The surface this nanobody covers is a mostly helical patch on a HEPN domain-containing protein from Sulfolobales, rich in tyrosine and phenylalanine and dotted with acidic residues. All structures and binding effects described here, however believable, are computed and have not been measured.

The target sequence is: MSFLKDRAEEFLDNARYDLSKGYYNLTLFNVEQFIQLYAKYILYLKSGDYPKTHNILDLLKNVQLLYGDRCDIKDFINKNRDFLYVIYFSYTQGRYFGTQFSKEDAERSINVAELFRDIGRCLIT

The starting nanobody is: QLQLVESGGGLVQAGGSMRLSCAASRNIKFPLVGWHRQAPGKQRELVAKILPDKTFYADSVKGRFTISRDNTKNTVYLQMNSLKVEDTAVYYCAAVSPDSKKVYWGQGTQVTVSS

The predicted pose of the binder on its target:
């Protein structure tokens, strides 16, 4: 399942590019895709499978349950729960609610993605 | 199919107040809900939305409108104060399923503000 990791990294790279171009809605969308695929990747490494959901809140809860409360995963989820909903619904908010995300929203989403990536690297080591 | 039902619209004088309600036909929790409006000849626009602990308001309604929810009644509200003639529109509520991201729309309620 290394393609999950490779595709996740591509989405994070795309998000960084979108931020640099001022494409803030695309930044959040690509961050959402990164978190989804990277969570599935690290779940697969531990158990050989992953949930069929696309809901990043559910995936992150499964990461915590499967790996335990290590590498600050519990604090990450608790501190970022509301903003993870913003990330999860980013496409829907832009498409159907007319939301134009700010630079600050996009920067925060990148920071959340980078932190989760660091946590994931810690969990699988 | 889950349905959303708006109520509370009608005729009101400029400067007046009105409260809209949106009730879900089933007891489910929506992490993202909002109110939109469509004036005659115009495109539908977002008025307000609510996420678990964050709200957003269109610039044209900031300070005059308040979105809220009552989790015990599975209902979302839009309190509209200091109404202006330009607030005249059909108001629609929307809610987004957390599992499928499907958007549910109400049928709309007419708000008419007279001078």

At the start, the binder's P31, L32, V96 and K101 gather around target F89, while its L32, H36, L46, K49 and V96 surround target F97. Binder K49 also hydrogen-bonds to target Q93 and T99. Each round makes one or two replacements in the running best, initially this design, and is judged against it.

Is S to L at position 97, in the binder's CDR3, better, worse or a tie? Worse, by prediction. The serine only grazes target F89, and the leucine variant cannot be placed reliably on the target. So faint a contact does not explain the loss.

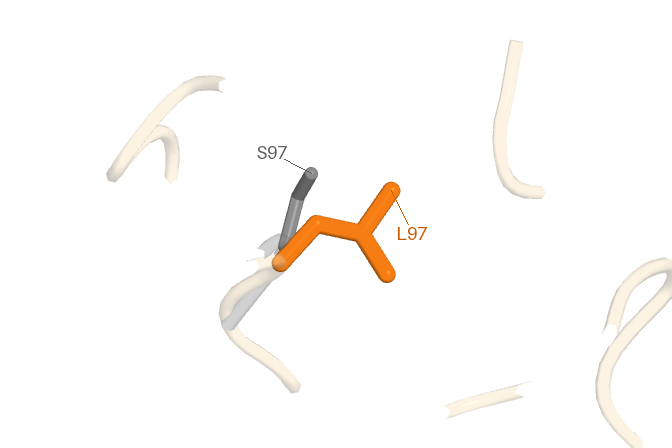
S to L at binder position 97, with the old side chain gray and the new one orange; target residues, blue in the close-ups, are too distant to appear here. The close-ups each come from a single predicted structure, whose polar contacts are dashed; a bond that most other predictions lack is treated as absent in the text.

Are L to N at position 51 and D to Y at position 99 an improvement or a regression? A predicted regression. Binder L51, in CDR2, brushes target V86, F89 and Q93, while D99, in CDR3, sits near the like charge of target D58. The variant has no dependable pose. Asparagine may suit its greasy neighbours poorly, but either replacement could be responsible.

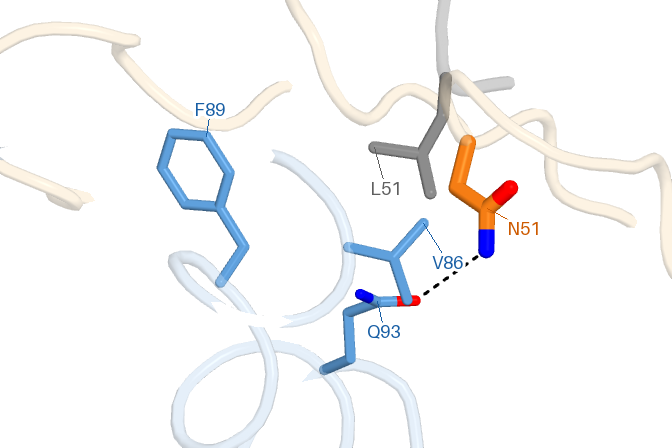
L to N at binder position 51, with target V86, F89 and Q93.

Would V to Y at position 33, with D to F at position 99, outcompete the running best? No, it is expected to lose. Binder V33, in CDR1, just reaches target F97. Phenylalanine removes the negative charge near target D58, but the pair adds two bulky rings that may be hard to accommodate, and where they would settle is unclear.

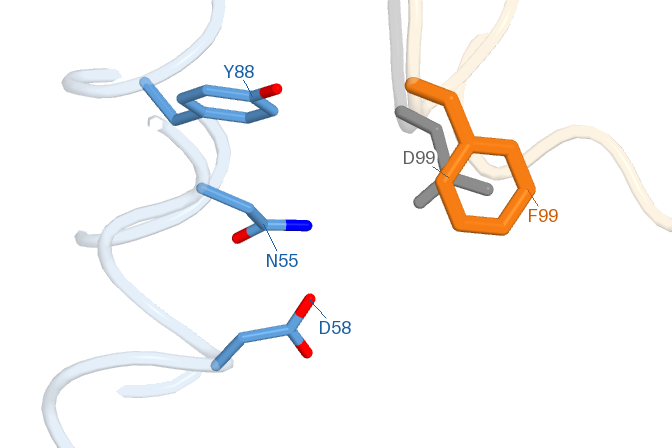
D to F at binder position 99, with target N55, D58 and Y88.

How do A to V at position 94 and K to E at position 101 rate: better, worse or level? Worse, as modelled, with no clear binding position. Binder A94 only skims target F97. Binder K101, however, forms a salt bridge with target E32, hydrogen-bonds to the backbone of Y88 and lies against Y88 and F89. Reversing its charge plausibly turns attraction into repulsion, though the valine may contribute.

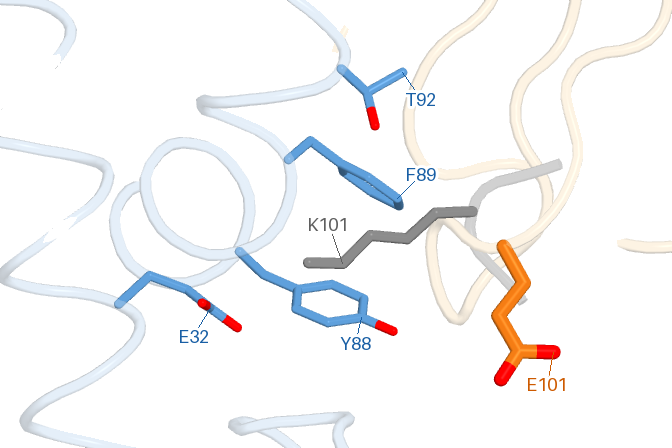
K to E at binder position 101, with target E32, Y88, F89 and T92.

Do P to F at position 31 and P to L at position 98 advance binding or set it back? They are predicted to set it back. Binder P31, in CDR1, rests on target Y85 and F89, and the backbone of binder P98 hydrogen-bonds to target Y88. The new contacts are uncertain. Proline restricts the backbone, so these replacements may loosen two contacting loops.

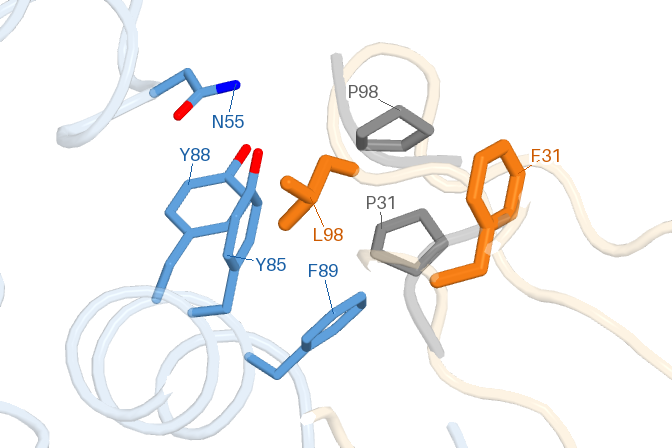
P to F at binder position 31 and P to L at 98, with target N55, Y85, Y88 and F89.

Would P to L at position 31 alone beat the running best? No, it would be expected to lose. The proline's fit against target Y85 and F89 gives way to an unresolved pose. Leucine is hydrophobic too, which suggests that proline's compact shape or stiffness matters here.

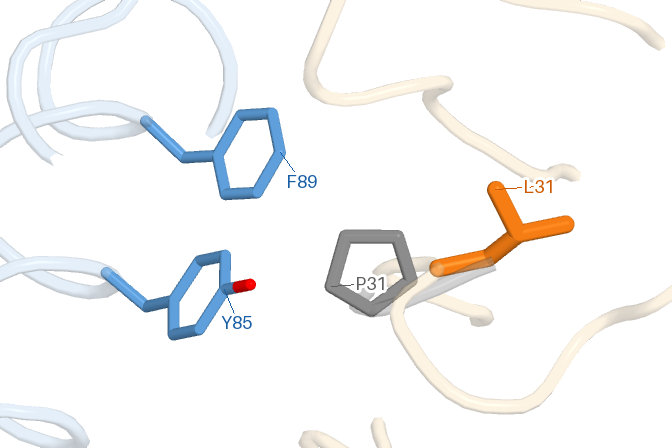
P to L at binder position 31, with target Y85 and F89.

Is S to D at position 97, with S to T at position 100, better, worse or a tie? Better, by prediction, and both replacements enter the running best. Binder D97 grazes target F89 just as serine does, and neither residue at position 100 keeps steady contact with the target. The contacts leave the gain unexplained, though an effect on the shape of CDR3 is possible.

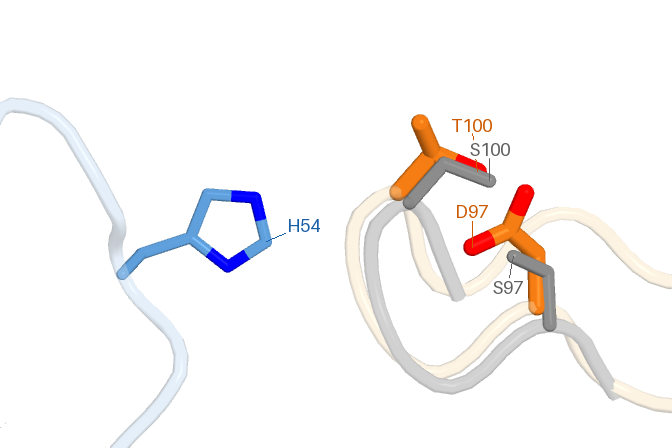
S to D at binder position 97 and S to T at 100, with target H54.

Are P to F at position 31 and K to I at position 101 an improvement or a regression? A large computed regression, with no trustworthy pose. Isoleucine can reproduce neither the lysine's salt bridge to target E32 nor a side-chain hydrogen bond. The binder also gives up the proline that fits target Y85 and F89, so both replacements may cost something.

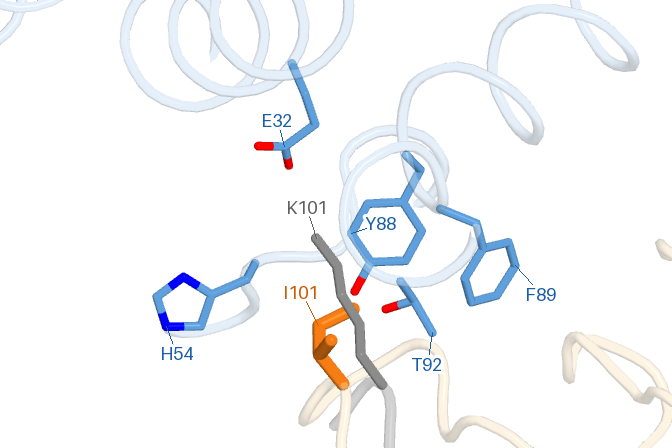
K to I at binder position 101, with target E32, H54, Y88, F89 and T92.

Would P to W at position 31, with V to G at position 96, outcompete the running best? No, it is predicted to lose badly. Binder V96 nestles among target F89, T92 and F97, and glycine has no side chain to fill that space. Tryptophan, meanwhile, may crowd target Y85 and F89. Both ideas are inferences, since the variant finds no convincing placement.

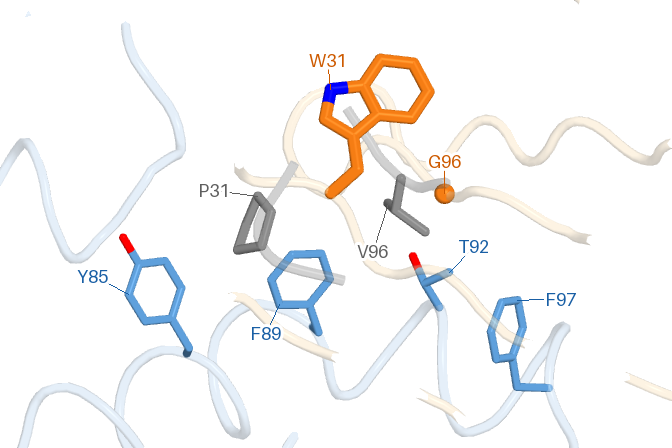
P to W at binder position 31 and V to G at 96, with target Y85, F89, T92 and F97.

Do P to F at position 31 and D to S at position 53 come out better, worse or level? Worse, as modelled. Binder S53 trades a like-charge contact with target D82 for a hydrogen bond, but F31 loses proline's packing on target Y85 and scarcely reaches F89. Binder L51 gains packing on target F89, and binder P98 on target Y88 and F89. Against that, binder V96 loses its packing on F89 and binder K101 its salt bridge to target E32. These losses seem to outweigh the sensible local repair.

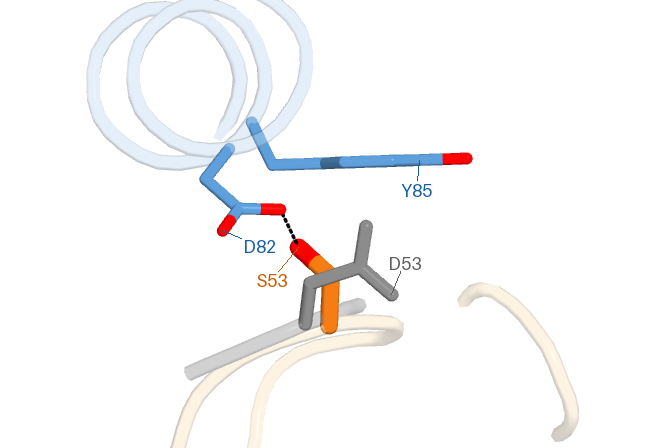
D to S at binder position 53, with target D82 and Y85.

Is P to F at position 31, with P to G at position 52, a step forward or back? A long step back, by prediction. Both binder prolines lean on target Y85, and without them the pose is in doubt. Glycine probably removes packing and loosens CDR2, although this round cannot separate that from the effect of phenylalanine.

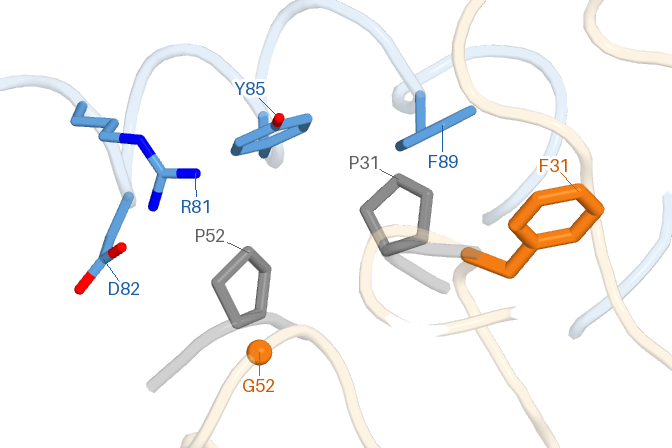
P to F at binder position 31 and P to G at 52, with target R81, D82, Y85 and F89.

Would D to R at position 53, with V to W at position 103, win the target from the running best? No, it is expected to lose by a wide margin. Arginine could in principle attract target D82, but no reliable pose supports such a pairing. Binder V103 sits against target Y96, where tryptophan may be too large.

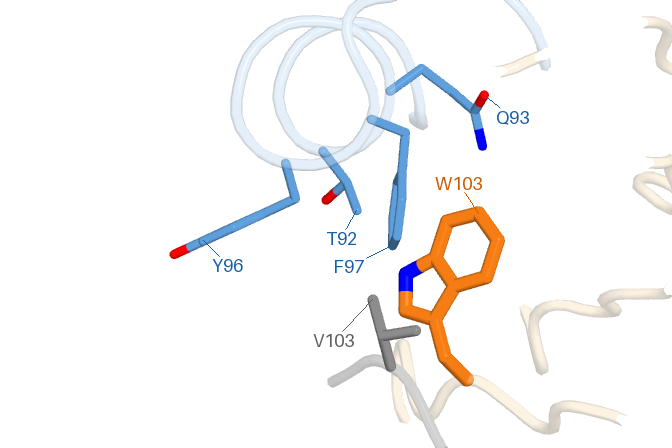
V to W at binder position 103, with target T92, Q93, Y96 and F97.

Is D to F at position 97, with D to W at position 99, better, worse or a tie? Far worse, as computed. Binder D97 has only a glancing contact with target F89, and binder D99 lies near the acidic target D58, so both look dispensable. Yet the variant has no settled position, perhaps because this stretch of CDR3 needs small polar side chains.

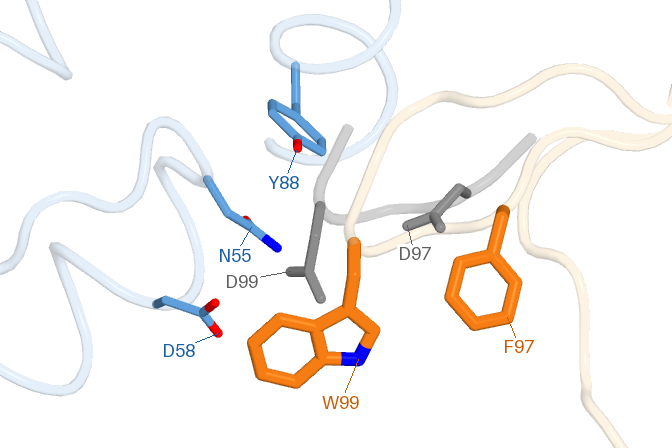
D to F at binder position 97 and D to W at 99, with target N55, D58 and Y88.

Are I to T at position 28 and K to F at position 29 an improvement or a regression? A predicted improvement, and both are carried forward. Neither CDR1 position holds a steady target contact before or after, but nearby binder L32 gains packing on target Q93. The pair may act indirectly, by adjusting the loop.

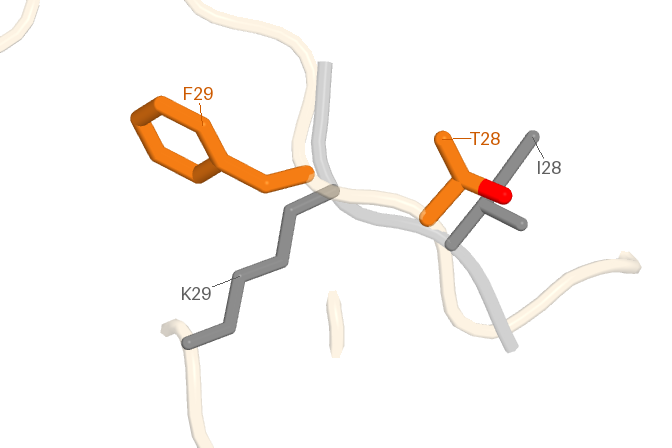
I to T at binder position 28 and K to F at 29, with no target residue near enough to draw.

Would V to L at position 103 outcompete the running best? No, it is predicted to lose. Leucine still rests on target Y96, but binder P98 loses a backbone hydrogen bond that the running best makes to target N55, and binder K101 stops packing against target F89. The longer side chain may nudge CDR3 out of place.

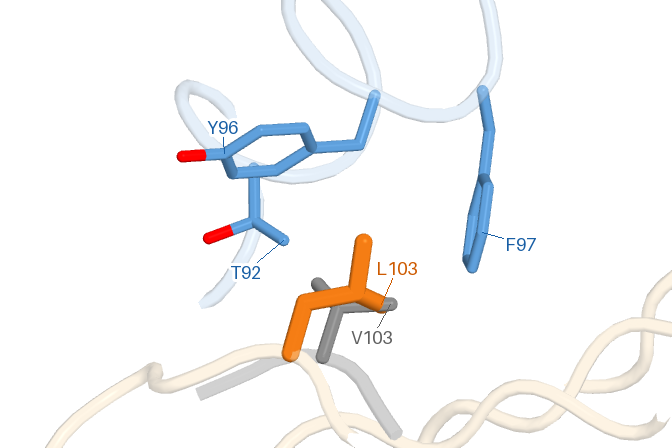
V to L at binder position 103, with target T92, Y96 and F97.

Do D to A at position 97 and D to I at position 99 rate better, worse or level? Worse, by prediction. Binder A97 still grazes target F89, while I99 sheds the like charge near target D58 and makes a backbone hydrogen bond to target Y88. However, binder P98 loses its bond to target N55. Any relief from repulsion may be outweighed by a change in the loop.

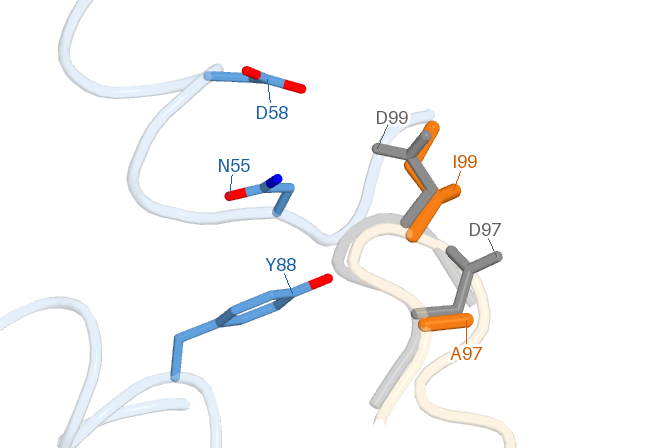
D to A at binder position 97 and D to I at 99, with target N55, D58 and Y88.

Is P to L at position 52 an improvement or a regression? A large predicted improvement, and it joins the running best. Proline packs only against target Y85, whereas leucine reaches D82 as well. Binder L51 now settles on target V86 and F89, and binder H36 hydrogen-bonds to the backbone of target Y96. Packing is lost between binder L32 and target Q93, and between binder A94 and target F97. Leucine's reach, or its freer backbone, plausibly seats CDR2 more snugly on the helix.

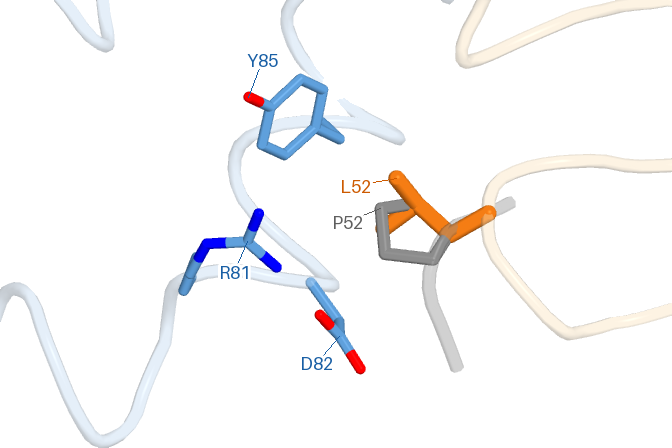
P to L at binder position 52, with target R81, D82 and Y85.

Would V to I at position 33, with L to E at position 51, beat the running best? No, it is expected to lose heavily. Binder E51 hydrogen-bonds to target Q93 but forfeits leucine's packing on V86 and F89. Binder I33 loses valine's faint touch on target F97, and binder L32 shifts from target F89 to Q93. A polar bond appears to be poor payment for uncovering a hydrophobic patch, though neither replacement is tested alone.

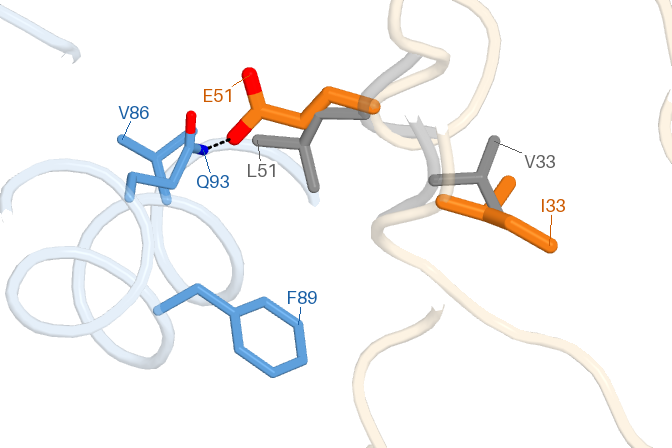
V to I at binder position 33 and L to E at 51, with target V86, F89 and Q93.

The best design overall carries T28, F29, L52, D97 and T100. It is predicted to bind far better than the start, and its interface is modelled with confidence.

Its sequence is: QLQLVESGGGLVQAGGSMRLSCAASRNTFFPLVGWHRQAPGKQRELVAKILLDKTFYADSVKGRFTISRDNTKNTVYLQMNSLKVEDTAVYYCAAVDPDTKKVYWGQGTQVTVSS

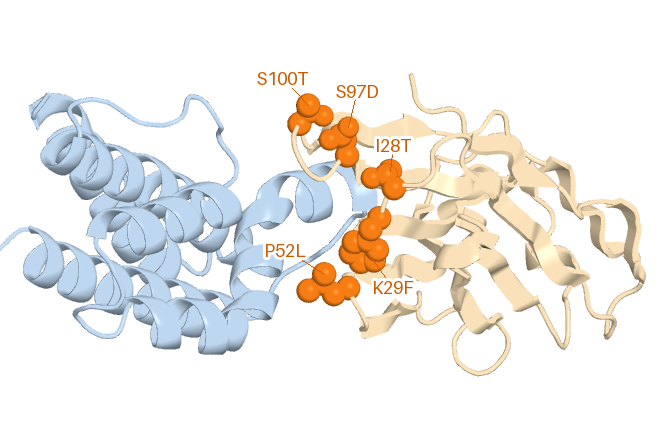
The whole final complex, with the target pale blue, the binder pale orange and the side chains that differ from the start as orange spheres.

What does this target want from a binder? The predictions favor compact or aliphatic side chains fitted around its aromatic rings. Binder P31 and L52 cover target Y85, binder L51 covers target V86 and F89, and binder L32 and V96 span target F89 and F97. Framework H36 and L46 add to the cover on F97, and binder V103 meets target Y96. The clearest single gain is leucine at position 52.

The favored design also keeps its polar anchors: binder K49 bonded to target Q93 and T99, binder K101 paired with target E32, and the CDR3 backbone bonded to target N55 and Y88. Binder D97 with T100, and T28 with F29, are favored as pairs despite making little direct contact.

The predictions argue against larger residues at binder positions 31 and 103 and against hydrophobic ones at 97. More tentatively, because the evidence comes from paired replacements, they disfavor polar residues at 51, glycine at 52 or 96, and giving up the lysine at 101. Even the like charges at binder D53 and D99 offer no easy gain, since every variant that removes one, always alongside another replacement, is predicted to bind less well.